# Fitting a minibinder to a DUF7674 protein

How can a binder cover an oily patch while satisfying the charged side chains around it? A mostly helical site on a Flavobacterium DUF7674 domain-containing protein poses this problem to a 79-residue minibinder. Every structure and binding outcome here is predicted, with nothing measured.

Target sequence: MPFLKHSIETNTLRLAEITKHCLRQKKISRINKCFAIAEKHLTEGNTAVKNAISNIFLFSVSTFIEIQHQYKVTQLLPENLLAEYHKQINTSGI

Starting binder: PSREEIIRLVKEVLEEFRDKFERAGVSKEKQRELERLLIRKVLKLPPSQDIRVIAKILKGNVPDFIEVFLKEKAEAENS

Predicted starting complex, target first:
């Protein structure tokens, strides 16, 4: 599958910035769309895309939500992003 | 990156924003809270993650923290 002209890193950072903008505006419908886009890439993307969603998008956005403390991360994330977030916060292998 | 490299990176990024913390009035205590949060978060990333990518993300999250701090400060002064 051909890769976009922009790097995976750049596209993922931009999605994270858009998501943070929507979170600042409290536009819940747009927030949900951003997470749905990220969720689709996490489940359907190749290894490089999956890693970018986990290590760039989810890391950046979850850190912002935790700093902002307006929302609970666990209440915003779709199923697969939520599972990935739990992996990130749990290093002991429960 | 190693644990020691991560700790050094977070401290270096925060030092880069020293003047902005001072201008915003972010106390040393709040800066240490942010430092601990960022170290904790970065330590959860895979060891193979590119340190340059991590640095770029952190340089975005520090301004995010300052923005939230200023908003909360302004709201407290108006209550």
């Amino acid at each position: 599958m051909p890769f976009l002209k922009h790097s995976i890193e750049t596209n993922t950072l931009r999605l994270a910035e858009i998501t943070k903008h929507c979170l600042r505006q409290k536009k819940i419908s747009r927030i949900n769309k951003c997470f749905a886009i990220a969720e689709k890439h996490l489940t359907e993307g190749n290894t490089a895309v999956k890693n970018a969603i986990s290590n760039i998008f989810l890391f950046s956005v979850s850190t912002f939500i935790e700093i902002q403390h307006q929302y609970k991360v666990t209440q915003l994330l779709p199923e697969n992003l939520l599972a990935e977030y739990h992996k990130q916060i749990n290093t002991s292998g429960i | 990156p190693s644990r020691e490299e991560i700790i050094r990176l977070v401290k270096e990024v925060l030092e880069e924003f020293r003047d902005k913390f001072e201008r915003a009035g972010v106390s040393k205590e709040k800066q240490r809270e942010l430092e601990r949060l960022l170290i904790r978060k970065v330590l959860k990333l895979p060891p193979s993650q590119d340190i340059r990518v991590i640095a770029k993300i952190l340089k975005g999250n520090v301004p995010d923290f300052i923005e939230v701090f200023l908003k909360e400060k302004a709201e407290a002064e108006n209550s």

Each step changes the working design, the best binder so far, and is judged against it.

## K to A at position 41, L to V at 45, N to T at 61, D to M at 64

In binder helix 2, K41 lies against target F59 and T63, hydrogen-bonds to S62 and forms a salt bridge with E66. Loop residue L45 touches target N55 and F59. In helix 3, N61 meets target T63, and D64 pairs with target K20 and R24. Do these changes strengthen binding?

No, predicted binding weakens greatly. A41 and M64 keep some packing but lose the salt bridges, suggesting that nonpolar contact cannot replace charge pairing here.

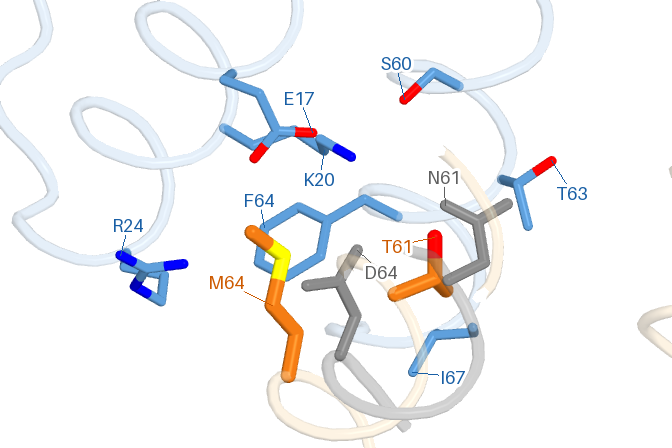
D to M at 64 and N to T at 61 (old side chains gray, new orange), with target K20, R24 and T63 in blue. These views use one predicted model apiece and draw its polar contacts as dashes; a bond that most other predictions lack is treated as absent in the text.

## P to K at position 46, F to Q at 65

The loop's P46 rests on target N55, and F65 in helix 3 on target I67. Is the binder improved by replacing them?

It appears not; modelled binding is far worse. No reliable pose emerges, though a polar glutamine plausibly suits the target's isoleucine poorly.

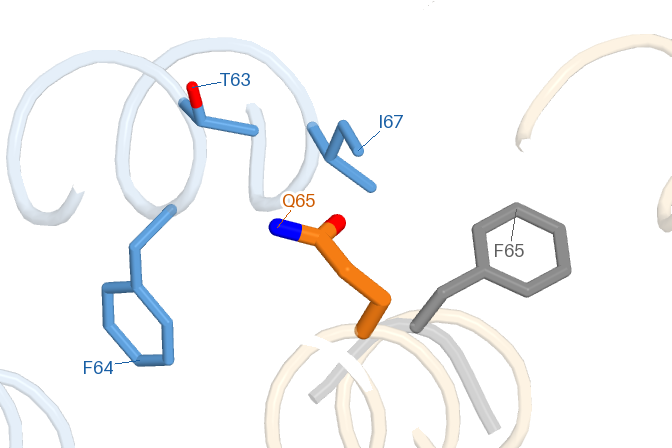
F to Q at 65, with target T63, F64 and I67.

## K to G at position 44, G to L at 60

K44 in helix 2 contacts target T91, while G60 in helix 3 grazes target K20. Where does this variant land relative to the working design?

Far above it in predicted binding, so it becomes the working design. L60 reaches target L13, binder L58 meets target F59, and binder N61 hydrogen-bonds to target K20 and S60. Added hydrophobic contact may help, but neither change is tested alone.

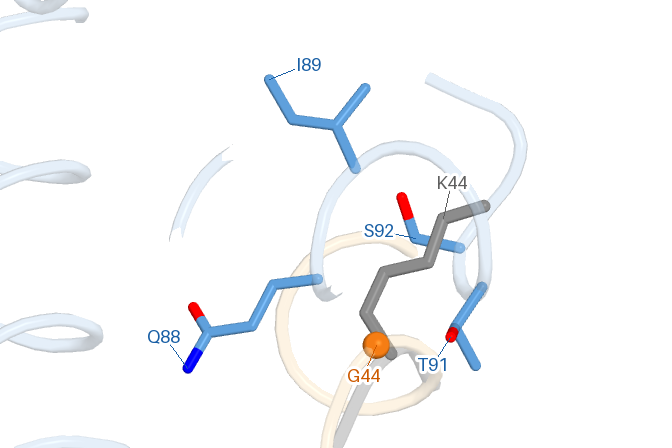
K to G at 44, with target Q88, T91 and S92.

## L to A at position 45, P to K at 46, I to V at 57, D to E at 64

Binder L45, P46 and I57 together cover target N55, I56 and F59, while D64 pairs with target K20 and R24. How does this variant bind by comparison?

Much more weakly, the prediction says. V57 keeps its partners, but the loop loses its packing and E64 bridges only to target R24. Both losses probably matter.

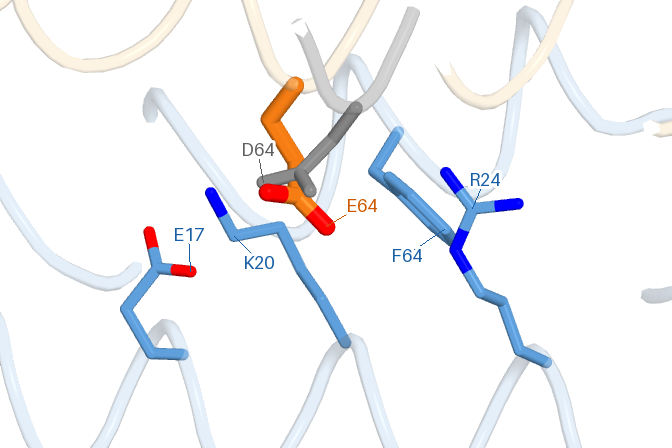
D to E at 64, with target E17, K20 and R24.

## L to M at position 45, D to S at 64

L45 sits against target N55 and F59, and D64 holds the target's basic pair, K20 and R24. Does replacing them tighten binding?

No, computed binding falls sharply. The pose shifts, M45 keeps only target F59, and S64 hydrogen-bonds to target E17 and K20, apparently a poor substitute for salt bridges.

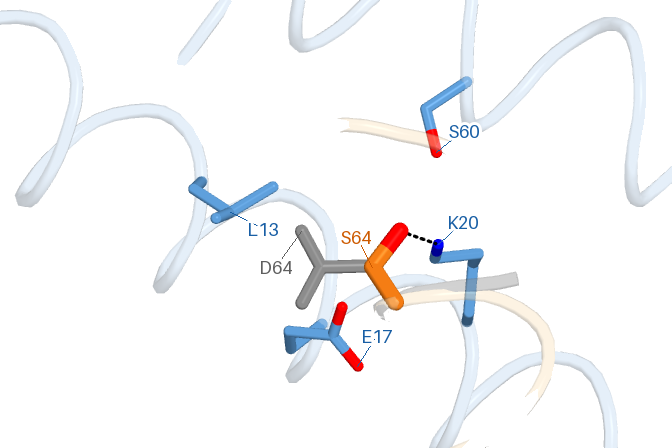
D to S at 64 near target E17 and K20, with the old binder laid onto the new pose.

## V to Y at position 42, N to K at 61

V42 in helix 2 touches target F59, and N61 hydrogen-bonds to target K20 and S60. Do these changes improve the binder?

It appears not; predicted binding is much poorer, with no dependable pose. Tyrosine might crowd target F59, and lysine might repel target K20.

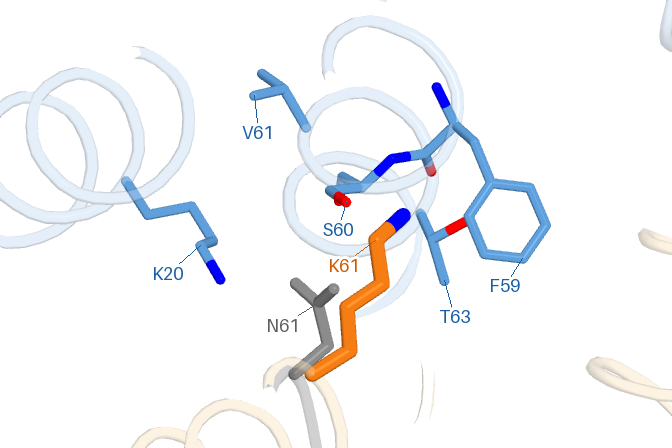
N to K at 61, overlaid on the earlier pose, with target K20 and S60.

## P to Q at position 46, V to Y at 53

P46 contacts target N55, while V53 in helix 3 only brushes target E9. Where does this variant land?

Far below the working design in the prediction. Y53 gains packing against target E9 and I56, but Q46 hardly reaches target N55. Proline's rigidity may help shape the loop.

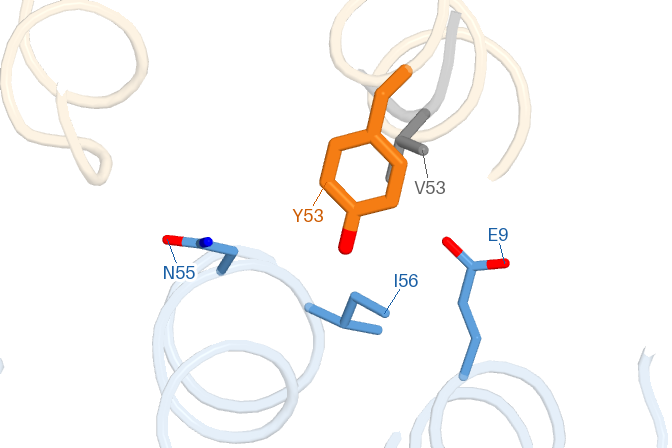
V to Y at 53, with target E9, N55 and I56.

## L to P at position 37, L to Y at 38, K to M at 41, K to Y at 71

In helix 2, L37 meets target I67, L38 skims target T63, and K41 pairs with target E66. K71 in helix 3 sits near the like-charged target K26. How does this variant bind?

It is expected to bind far more weakly, and its placement is uncertain. Proline could disrupt the helix, and methionine cannot form a salt bridge.

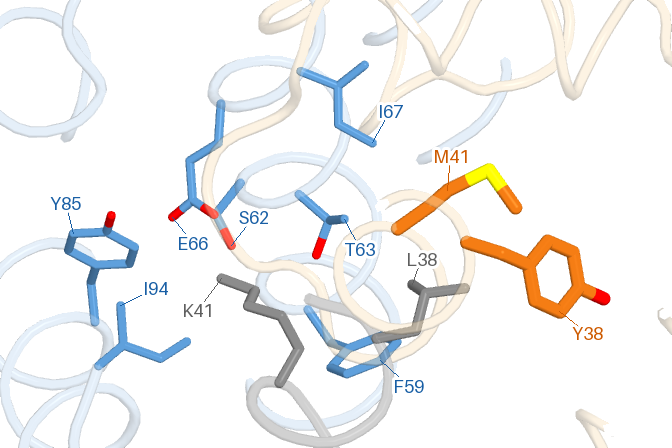
K to M at 41 and L to Y at 38, overlaid on the earlier pose, with target F59, T63 and E66.

## G to K at position 44, V to F at 68

G44 lightly touches target Q88, T91 and S92, while V68 in helix 3 nestles against target F64, I67 and Q68. Do larger side chains bring stronger binding?

No, modelled binding weakens. K44 hydrogen-bonds to the backbone of target T91, but F68 keeps only target Q68, and binder L60 leaves target L13. The ring may fit poorly, or the restored lysine may reseat the binder.

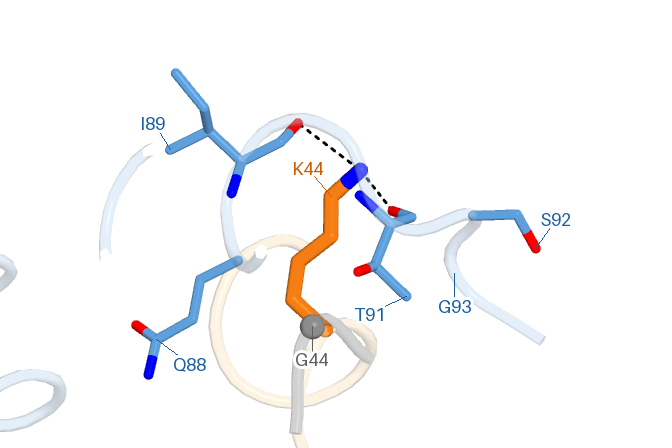
G to K at 44, with target Q88, T91 and S92.

## K to H at position 41, K to W at 71

K41 spans target F59, S62, T63 and E66, and K71 lies near target K26. Is the binder improved by these changes?

It appears not; predicted binding drops steeply. H41 hydrogen-bonds to target S62, T63 and E66, and binder R40 takes over the salt bridge. W71 scarcely engages, and binder F65 loses target I67. Lysine's combination of reach and charge seems hard to replace at 41.

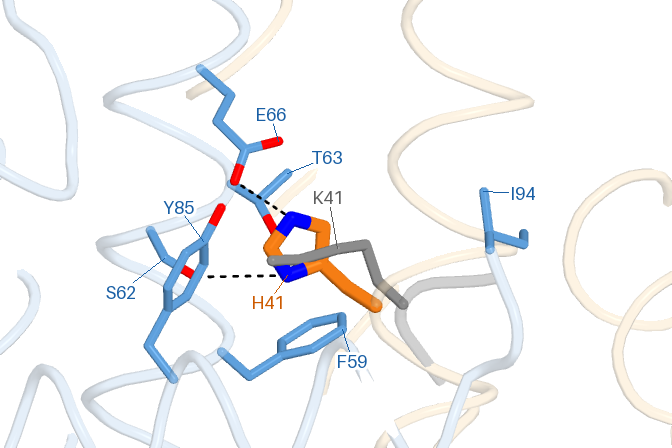
K to H at 41, with target S62, T63 and E66.

## L to A at position 38, L to N at 45, I to M at 57, N to Q at 61

L38 grazes target T63, binder L45 and I57 share target F59, and N61 bonds to target K20 and S60. Where does this combination land?

Far below the working design in computed binding. With no trustworthy pose, contacts cannot explain the result.

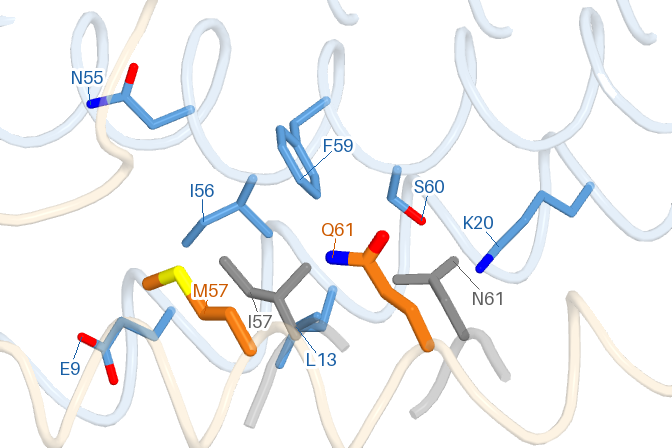
N to Q at 61 and I to M at 57, with target K20, I56, F59 and S60.

## F to W at position 65, E to L at 67

F65 lies against target T63, F64 and I67, while nearby binder E67 pairs with target R24. How does the variant bind compared with the working design?

Much more weakly, by prediction. W65 loses target F64, and L67 touches target R24 without balancing its charge, both plausible costs.

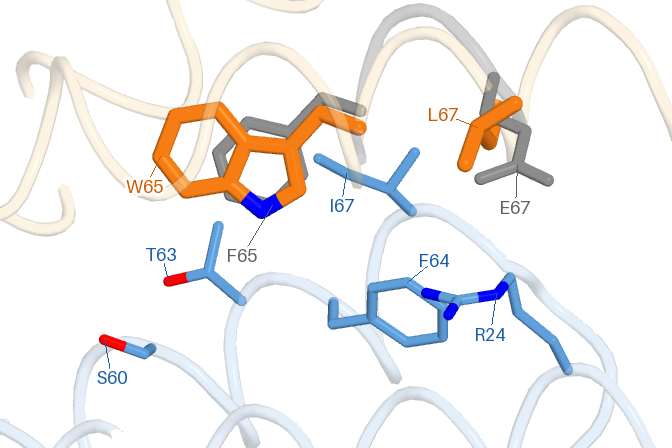
F to W at 65 and E to L at 67, with target R24, F64 and I67.

## K to S at position 41, V to Y at 53

K41 bonds to target S62 and E66, and V53 just reaches target E9. Do these changes yield stronger binding?

No, predicted binding weakens greatly. Y53 meets target E9 and N55, but S41 retains only target F59 and the loop loses contacts. Serine is probably too short to stand in for lysine.

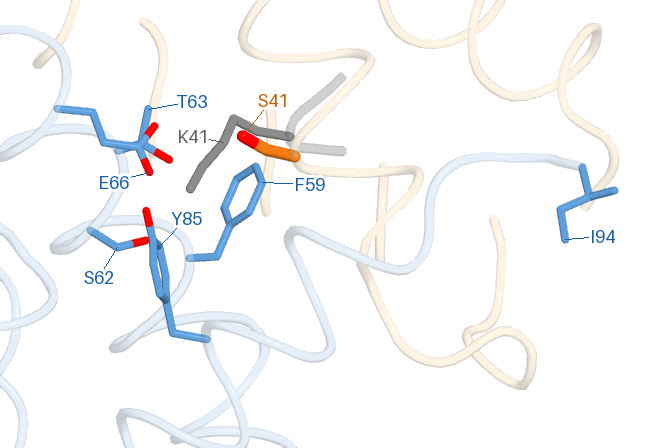
K to S at 41, with target F59, S62 and E66.

## L to A at position 43, R to N at 52

L43 in helix 2 skims target T91 and S92, while R52 in helix 3 has no lasting target contact. Is the binder improved by shortening both?

It appears so; modelled binding strengthens, and both changes carry forward. A43 settles against target S92, while N52 stays unengaged. A smaller residue at 43 may allow a closer fit, though the contacts explain little.

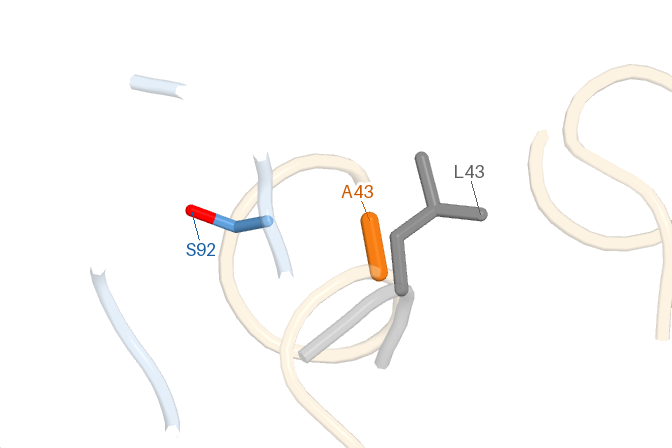
L to A at 43, with target S92.

## D to W at position 64, F to V at 65

D64 bridges to target K20 and R24, and F65 covers target T63, F64 and I67. Where does this variant land?

Below the working design in predicted binding. W64 lies against target H21, R24 and F64, while V65 keeps only target I67. The new packing apparently fails to repay the lost salt bridges and coverage.

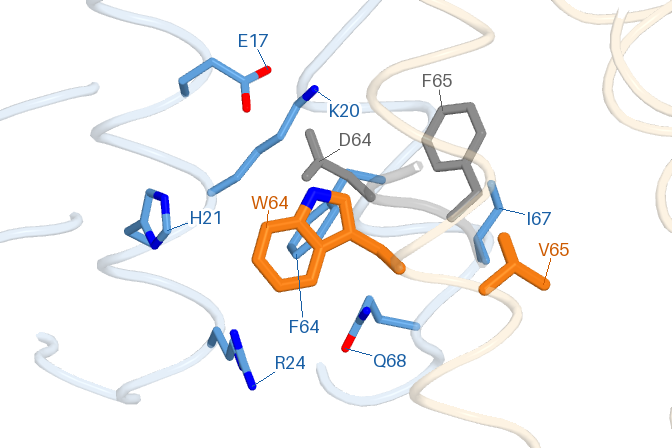
D to W at 64 and F to V at 65, with target H21, R24, F64 and I67.

## R to T at position 40, L to I at 58

R40 in helix 2 touches target I94, and L58 in helix 3 touches target F59. How does this variant compare?

It is predicted to bind far more weakly, without a settled pose. Both replacements branch near the backbone, which might strain their helices.

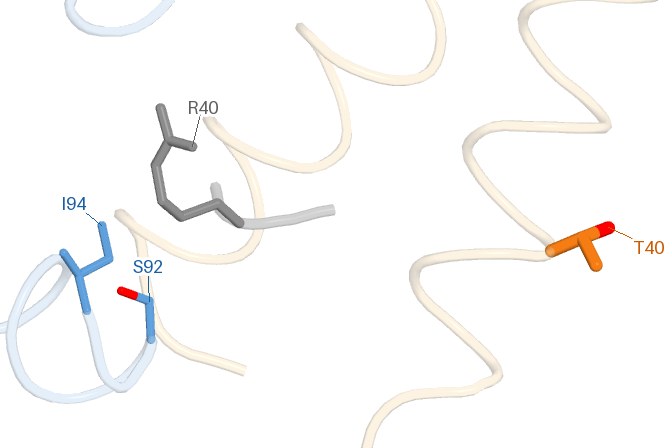
R to T at 40, overlaid on the earlier pose, with target S92 and I94.

## Q to A at position 49, D to N at 50, N to L at 61, V to L at 68

In the loop, Q49 brushes target N55 and D50 has no steady partner. N61 bonds to target K20 and S60, and V68 meets target F64, I67 and Q68. Do these changes strengthen binding?

Yes, stronger binding is predicted, and all four are kept. L61 trades hydrogen bonds for packing against target T63 and F64, L68 keeps valine's partners, and the loop changes add no contact. Fuller hydrophobic coverage is a likely reason, though no change is isolated.

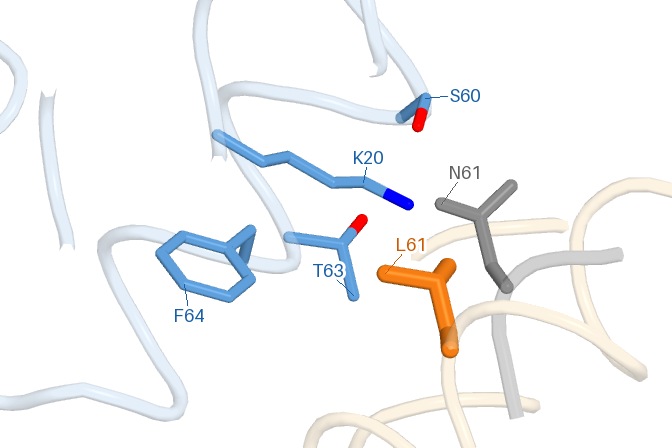
N to L at 61, with target K20, S60, T63 and F64.

## What this target wants from a binder

That step gives the best design overall, predicted to bind far better than the start.

Final binder: PSREEIIRLVKEVLEEFRDKFERAGVSKEKQRELERLLIRKVAGLPPSANINVIAKILKLLVPDFIELFLKEKAEAENS

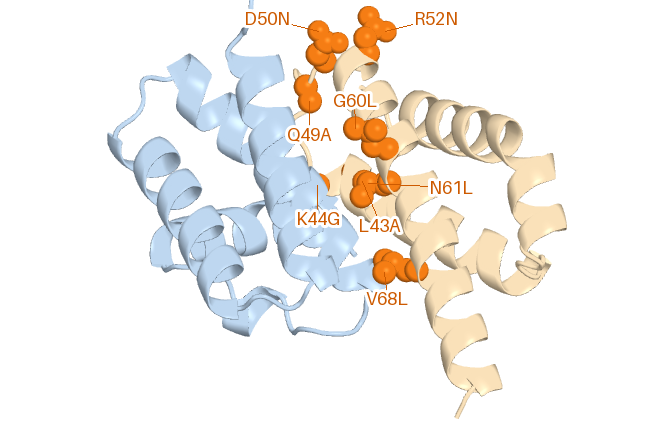
The final complex, with the target pale blue, the binder pale orange and side chains that differ from the start as orange spheres.

Because the changes come in groups, lessons about single positions are inferences. The predictions favor a hydrophobic center, with binder V42, L45, I57 and L58 around target F59, and binder L60 on target L13. Binder L61, F65 and L68 extend that cover across target T63, F64 and I67.

At the rim they favor complementary charges: lysine at 41 for target E66, aspartate at 64 for target K20 and R24, and glutamate at 67 for target R24. Small residues at binder positions 43 and 44 and proline at 46 complete the favored surface.

The predictions argue against replacing binder K41, L45, D64 or F65, even with similar side chains, and against new aromatic bulk, since every variant that introduces an aromatic residue fares worse.